# Reading a Helical Binder Against a Formyltransferase

The surface in play here is a run of loops and a helix on phosphoribosylglycinamide formyltransferase, an enzyme of purine biosynthesis. It mixes greasy patches with charged side chains, and an 85-residue helical minibinder lies across it. The structures and the effects on binding are all computed, so read each one as a prediction, not a measurement.

Target sequence: MADGTQSKCRAVCLISGSGTNLQAIIENINNKSLNIDLISVISDNPMAKGIQRAEKEGIDTKIIDYSTFEDRKEFDKSLEIEVLALNPDLIILAGYMKILDTNFCNIFAGIILNIHPSLLPKYKGLNTHQKVIDNNEKYHGASVHFVVPELDDGPVIIQFQCEVDKNDDHHSLQKKVLQGEYIIYSKALQWFSENRLIFDSGNIFLDGEALLKPRLIRKD

Starting binder sequence: RRGKGLEFDPEFEEFLEKKFKNASPEILESFKSNLRHFIFLGEYTPEDFLYFFRYEMLDDDDEDLDVDFDDELLEELNRAFRKYR

Computed backbone of the complex, before any changes:
């Protein structure tokens, strides 16, 4: 049992799409690998298939459809209010496409995690699999990091690294990286839920020691 | 235009209907809804939108989607982003 705390970590997950990482997280909660209470899944996109994944498991879901707001500031405020009311210990981004505004990042500083399909700081932003192929990179992977206002710029906790095969296309590389995403996100979430992972003043501490480099999981 | 849903002009609607003629109505509506989302956000390109729709929104059940994500579609999306943003 991964229970290093007196109380269960209460998490909110934000999504915009299919929710494949959300599904992996749910499975790890169900098989007891993660001691997390996933109290709500929130989508900014009413068409996100990840909502169905949460509903099938009896997890509370909310849709905050940005298209119903007069402007982005009203949407940002609505999201902030909803998440504040839930009072989470952890916010998990799993394919959430909207950039979190500065105020949200400041309110929830130190408790927002994201997974990005690249070996950060390389390839910030979207479409990383094709960019890696086009640049003839030997290695690719994924990174779990704390979220700060600057896109994909928060300190990295753990990475997955794999080789790019000469025959890989976008799809085959994406599937390879996604398997690694499931592993490293589960590991980071486990550390956080056990109170082993702390973000303080721009630095990460794991088990009380400064994490000077991301942990790295390699696939041959 | 915001808050009430962006309305695309009839020529663009017809183009999308032709492009998605072999896809379910649900897929076309998802495409249009996500397109409005990306236009509304303002920080993404048409290429970013196509990436999201193809690889982050669709799942294994939709992998055999019979829609050609070609240069013609990208050109029309560029026009839409300029027109409606």
């Amino acid at each position: 049992m991964a229970d290093g705390t007196q109380s269960k970590c209460r998490a909110v997950c934000l999504i915009s799409g299919s929710g494949t990482n959300l599904q992996a997280i749910i499975e790890n909660i169900n098989n007891k690998s993660l001691n997390i209470d996933l109290i709500s899944v929130i989508s900014d996109n009413p068409m996100a298939k990840g909502i169905q994944r949460a509903e099938k498991e009896g997890i509370d879901t909310k849709i905050i459809d940005y298209s119903t707001f007069e402007d982005r500031k009203e949407f940002d405020k609505s999201l902030e209010i909803e998440v504040l009311a839930l009072n989470p210990d952890l916010i998990i981004l799993a394919g959430y496409m909207k950039i979190l505004d500065t105020n949200f990042c400041n309110i929830f500083a130190g408790i927002i995690l994201n997974i990005h399909p690249s070996l950060l700081p390389k390839y910030k932003g979207l479409n990383t699999h094709q960019k890696v192929i086009d640049n003839n990179e030997k290695y690719h992977g994924a990174s779990v990091h704390f979220v700060v206002p600057e896109l994909d710029d928060g300190p990295v906790i753990i990475q997955f690294q794999c080789e790019v095969d000469k025959n890989d296309d976008h799809h085959s590389l994406q599937k390879k990286v996604l398997q690694g995403e499931y592993i490293i996100y589960s590991k980071a979430l486990q550390w956080f839920s056990e109170n082993r992972l702390i973000f303080d003043s721009g630095n990460i501490f794991l088990d009380g020691e400064a994490l000077l480099k991301p942990r790295l999981i390699r696939k041959d | 235009r915001r808050g009430k849903g962006l309305e695309f002009d009839p020529e663009f609607e017809e183009f999308l209907e032709k492009k998605f003629k072999n896809a379910s109505p649900e897929i076309l509506e998802s495409f249009k809804s996500n397109l409005r989302h990306f236009i509304f956000l303002g920080e993404y390109t048409p290429e970013d939108f196509l990436y999201f729709f193809r690889y982050e929104m669709l799942d294994d059940d939709d992998e055999d989607l019979d829609v050609d994500f070609d240069d013609e579609l990208l050109e029309e999306l560029n026009r839409a982003f300029r027109k409606y943003r």

In the starting model, the binder's helix 2 runs past the target's D44, N45 and Y66. Its helix 3 covers the target's M47, M97 and L126, and the loops at either end of helix 3 place acids near the target's R72 and K49. Each candidate below changes two binder residues in the running best.

## Helix 3 beside the L126 loop

Q: The binder's D48 and Y51 sit on helix 3. D48 packs against the target's L126, and Y51 against its L126, N127 and H170. Is the D48E/Y51L variant predicted to be the better binder here?

A: No, it is predicted worse, and the running best stays. The model finds no dependable placement for this candidate, so its new contacts can't be read. Losing Y51's broad aromatic ring may be part of the reason.

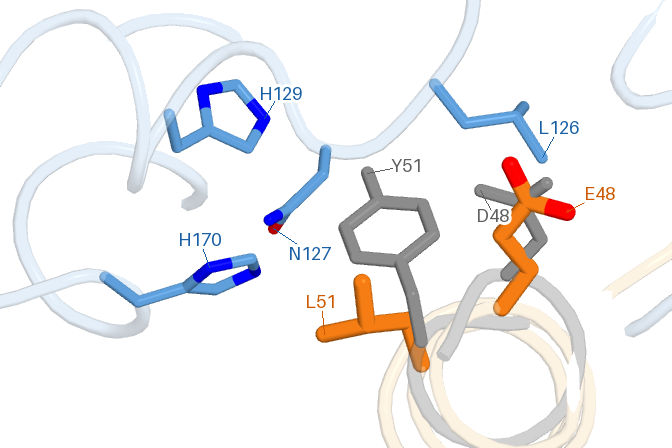
D48E and Y51L near the target's L126, N127, H129 and H170, with old side chains in gray, new ones in orange and target residues in blue. Only one of the repeated predictions is pictured each time, with dashes for its possible hydrogen bonds; a bond that most other predictions lack is treated as absent in the text.

Q: Y51L returns, now with E63L. The binder's E63, in the loop after helix 3, hydrogen-bonds to the target's H171 and forms a salt bridge with its K175. What's the effect of Y51L/E63L on predicted binding?

A: Negative. Neither substitution is kept, and again the pose is too uncertain to show new contacts. Leucine can't replace E63's charge, but the pair doesn't reveal which change matters more.

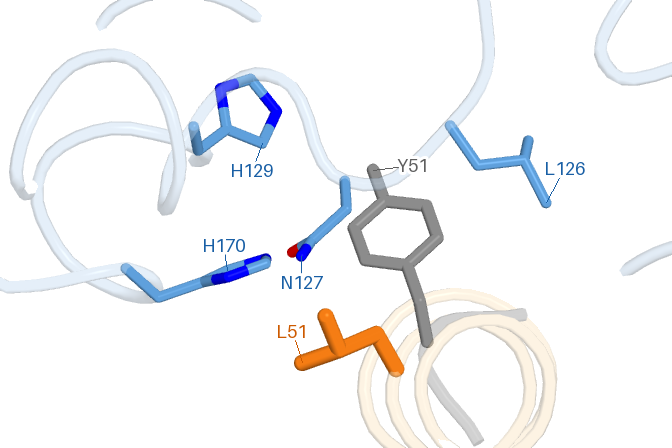
Y51L beside the target's L126, N127, H129 and H170.

## The R72 corner and helix 2

Q: The binder's G5 has no steady contact with the target, while E43, in the loop between helices 2 and 3, forms a salt bridge with the target's R72. Is G5M/E43R likely to be harmful to binding?

A: Yes, likely harmful by the model's reckoning, so the running best is unchanged. The interface isn't resolved with confidence. A plausible reason is that E43R sets a positive charge near the target's positive R72.

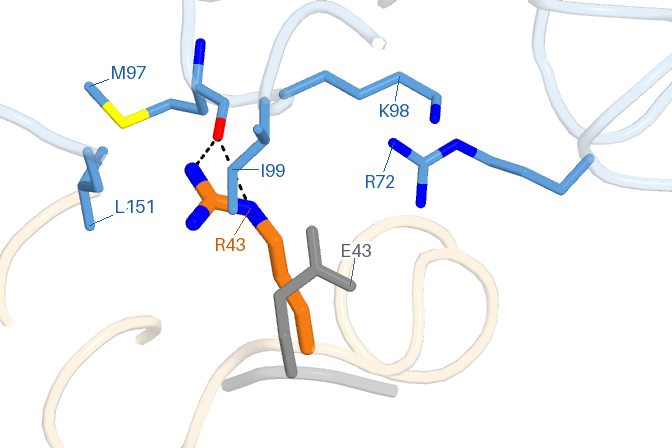
E43R among the target's R72, M97, K98, I99 and L151.

Q: On helix 2, the binder's H37 hydrogen-bonds to the target's D44 and packs on its Y66, while L41 packs on the target's K98. Is the H37V/L41Y variant predicted to be the better binder here?

A: No, it is predicted comparable, and the substitutions are not kept. V37 only grazes the target's Y66, but Y41 reaches both Y66 and K98. The new ring may make up for what position 37 loses.

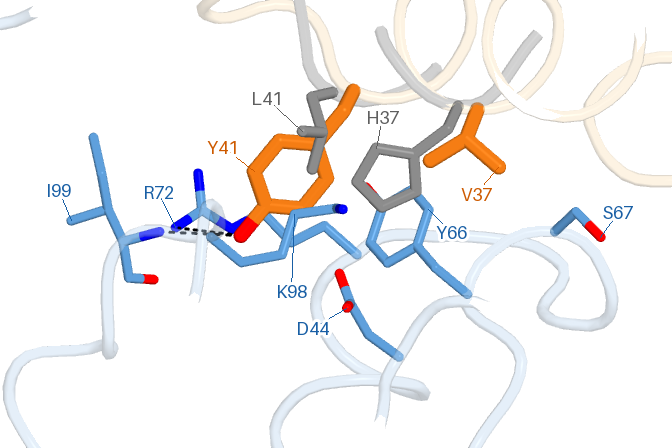
H37V and L41Y with the target's D44, Y66, S67, R72, K98 and I99.

## From D44 to K49

Q: H37 is tested again, this time with E56 on helix 3, which hydrogen-bonds to the target's S18. What's the effect of H37I/E56D on predicted binding?

A: Negative. The running best stands, and the candidate's contacts can't be trusted. Isoleucine lacks histidine's polar group, and aspartate is shorter than glutamate; either could contribute.

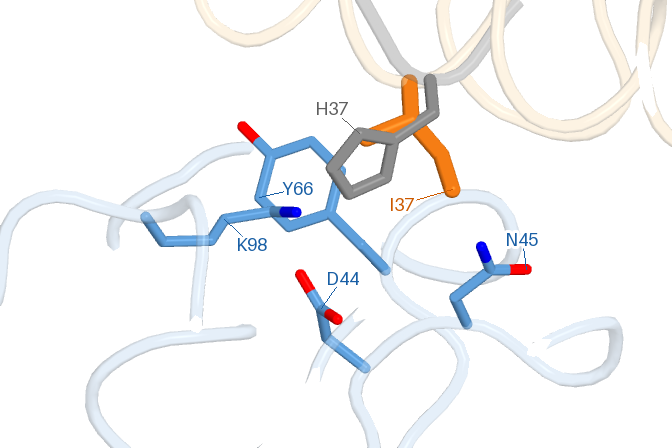
H37I near the target's D44, N45, Y66 and K98.

Q: The binder's E26, on helix 2, makes no steady contact, and D62, in the loop after helix 3, forms a salt bridge with the target's K49. Is E26V/D62G likely to be harmful to binding?

A: No, likely neutral, and the running best stays in place. Neither new residue holds a steady contact, but the binder's D61 now forms a salt bridge with the target's K49. That neighboring acid probably covers for the lost one.

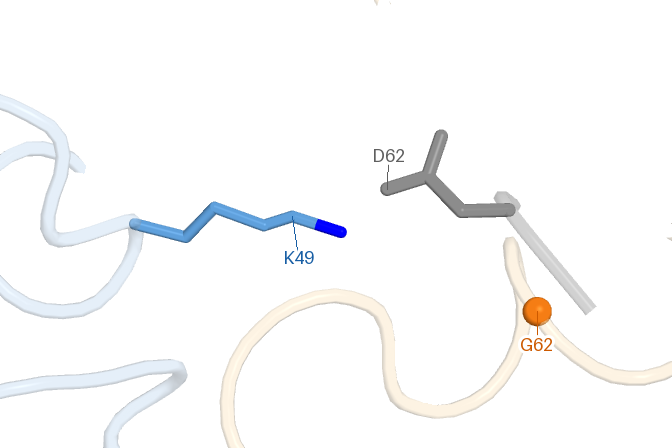
D62G beside the target's K49.

Q: Two more helix 2 positions change together. The binder's N34 hydrogen-bonds to the target's N45, and F38 lightly touches its M97. Is the N34R/F38I variant predicted to be the better binder here?

A: No, it is predicted far worse, and neither substitution is kept. No reliable pose emerges. Arginine is much bulkier than asparagine and adds a charge, which may not suit the spot by the target's N45, though F38I could share the blame.

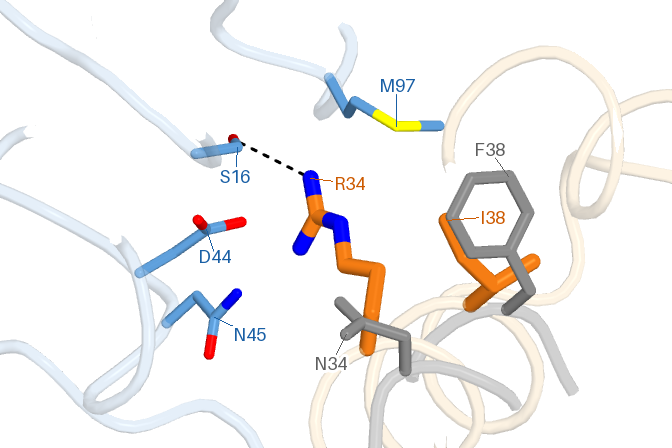
N34R and F38I with the target's S16, D44, N45 and M97.

## Around the M97 loop

Q: The binder's F52, on helix 3, packs on the target's S16 and M97, while E63 still bonds with the target's H171 and K175. What's the effect of F52W/E63L on predicted binding?

A: Positive. Both substitutions join the running best. W52 packs on the target's M97, where the binder's F38 now packs too, while L63 only brushes H171. The contacts don't clearly explain the gain, since several others disappear.

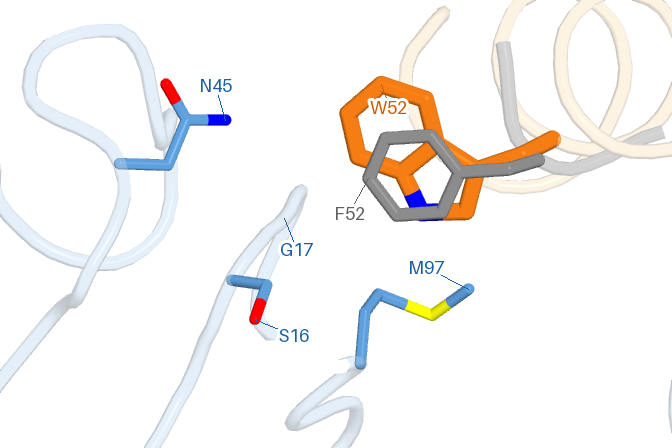
F52W near the target's S16, G17, N45 and M97.

Q: The binder's R2, near its start, lightly touches the target's S67, F69 and E70. L41 now packs on the target's Y66 and K98. Is R2A/L41I likely to be harmful to binding?

A: No, likely neutral in the model, and the running best is unchanged. A2 keeps a faint touch on F69, and I41 still packs on K98. Isoleucine is about as greasy as leucine, which may be why little changes.

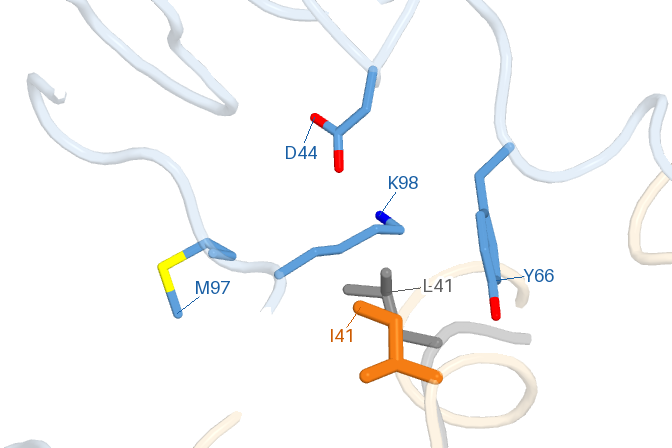
L41I with the target's D44, Y66, M97 and K98.

Q: The binder's G3 grazes the target's S67 to E70. Y44, in the loop between helices 2 and 3, packs on the target's M97 and L126 and hydrogen-bonds to M97's backbone. Is the G3E/Y44F variant predicted to be the better binder here?

A: No, it is predicted worse, and the substitutions are dropped. F44 keeps the packing but loses the hydrogen bond, and E3 brings a negative charge close to the target's E70. Either could account for the drop.

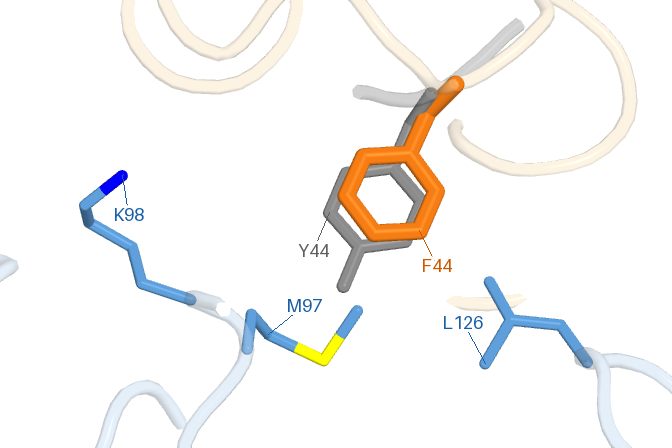
Y44F beside the target's M97, K98 and L126.

## Y66, M47 and the middle of helix 3

Q: On helix 2, the binder's S33 lightly touches the target's M47, and F40 packs on its Y66 and S67. What's the effect of S33P/F40I on predicted binding?

A: Neutral. The running best carries on without them. P33 packs on M47, and I40 keeps both of F40's contacts, so the greasy surface is probably well enough preserved.

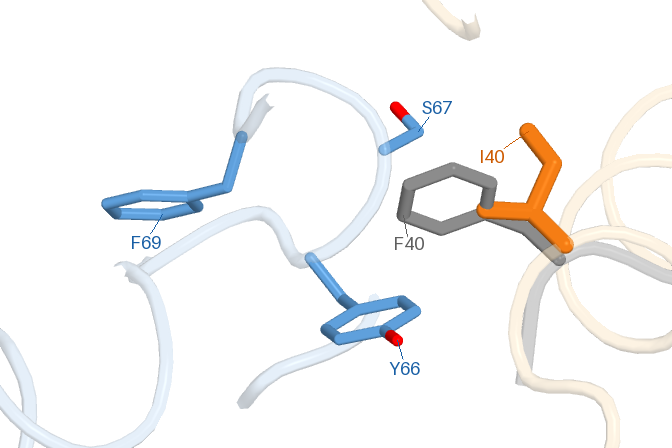
F40I with the target's Y66, S67 and F69.

Q: Helix 3 changes at two contact positions: Y51, packed on the target's L126, N127 and H170, and E56, hydrogen-bonded through its backbone to S18. Is Y51R/E56V likely to be harmful to binding?

A: Yes, likely very harmful, and neither substitution is kept. The model offers no trustworthy interface. Y51R trades an aromatic ring for a flexible charged chain, a likely poor match for the greasy L126, but E56V's share is unknown.

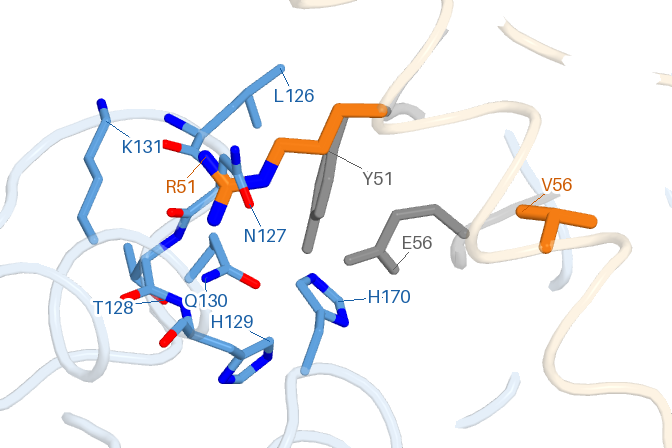
Y51R and E56V laid onto the earlier design's pose, near the target's L126, N127, T128, H129, Q130, K131 and H170.

## From S16 across to Q174

Q: The binder's H37 now packs on the target's D44 and N45, and W52 on its M97. Is the H37F/W52F variant predicted to be the better binder here?

A: Yes, it is predicted far better, and both substitutions enter the running best, returning position 52 to phenylalanine. F37 packs on the target's S16, D44, N45 and Y66, and F52 on G17 and M97. A likely reason is F37's wider greasy contact, though W52F may contribute.

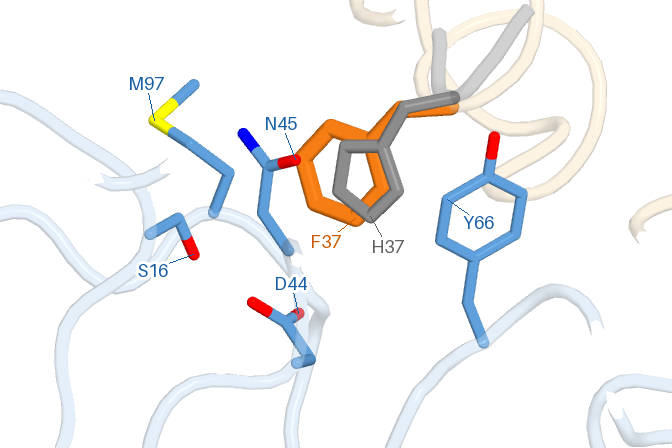
H37F near the target's S16, D44, N45, Y66 and M97.

Q: On helix 3, the binder's F52 packs on the target's G17 and M97. M57 packs on G17 and M47, and its backbone hydrogen-bonds to K49. What's the effect of F52G/M57T on predicted binding?

A: Negative, and strongly so. The running best keeps F52 and M57. No confident placement is available, but both substitutions remove greasy bulk, and glycine also tends to loosen a helix.

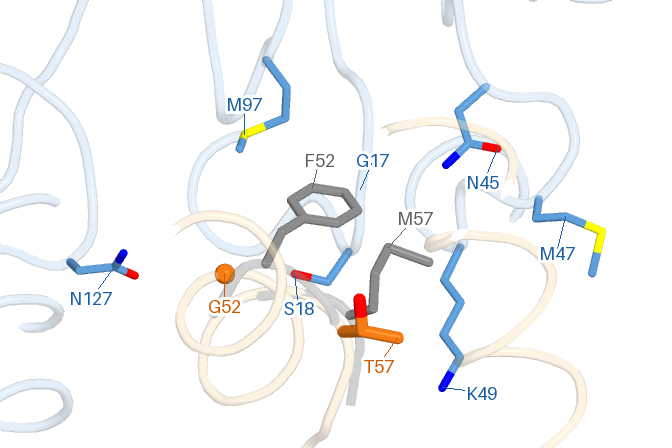
F52G and M57T with the target's G17, S18, N45, M47, K49, M97 and N127.

Q: The binder's E43 now packs on the target's I99, without its earlier salt bridge to R72. Y55, on helix 3, packs on H170, and its backbone hydrogen-bonds to Q174. Is E43D/Y55N likely to be harmful to binding?

A: No, likely beneficial, and both substitutions are carried forward. D43 pairs with the target's R72 while still touching I99, and N55 hydrogen-bonds to Q174. The restored charge pairing may help, but the two effects can't be separated.

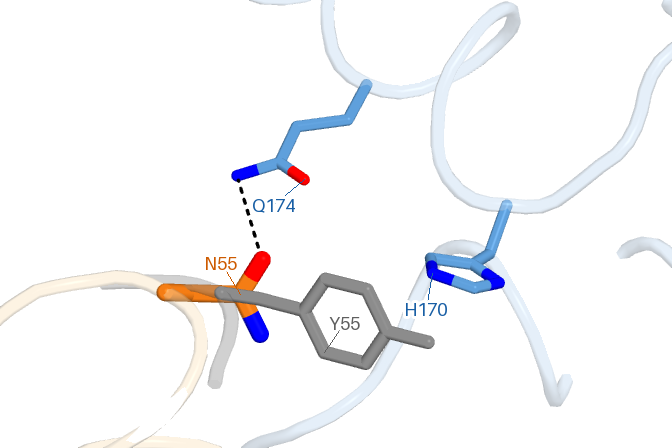
Y55N beside the target's H170 and Q174.

## What this target wants from a binder

The last candidate is the overall best, predicted far better than the start. It differs from the start by H37F, E43D, Y55N and E63L.

Final binder sequence: RRGKGLEFDPEFEEFLEKKFKNASPEILESFKSNLRFFIFLGDYTPEDFLYFFRNEMLDDDDLDLDVDFDDELLEELNRAFRKYR

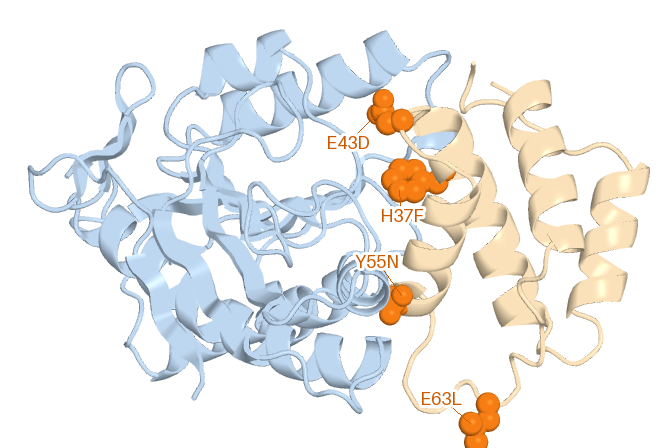
The final complex, with the target in pale blue, the binder in pale orange and the side chains that differ from the start as orange spheres.

The predictions favor a greasy, largely aromatic core. On the binder, F37 and F40 meet the target's Y66, F52 meets M97, M57 meets M47, and Y51 covers L126. Position 37 seems to reward an aromatic ring over valine or isoleucine, though each was tried with a partner. Positions 40 and 41 look more forgiving: isoleucine at either, or tyrosine at 41, comes out about even.

Around that core, polar groups need to match. An acid at position 43 suits the target's R72, and acids at 59 to 62 suit K49, with some room to lose one. N34 faces N45, Y44 reaches M97's backbone, and E56 bonds with S18.

What to avoid is a positive charge at 43, a negative one near the target's E70, and lost bulk at 52 and 57. Replacing Y51 with leucine or arginine also looks unwise, as it fares worse in every pairing tried. Since all these substitutions came in pairs, each lesson is a lead to test alone.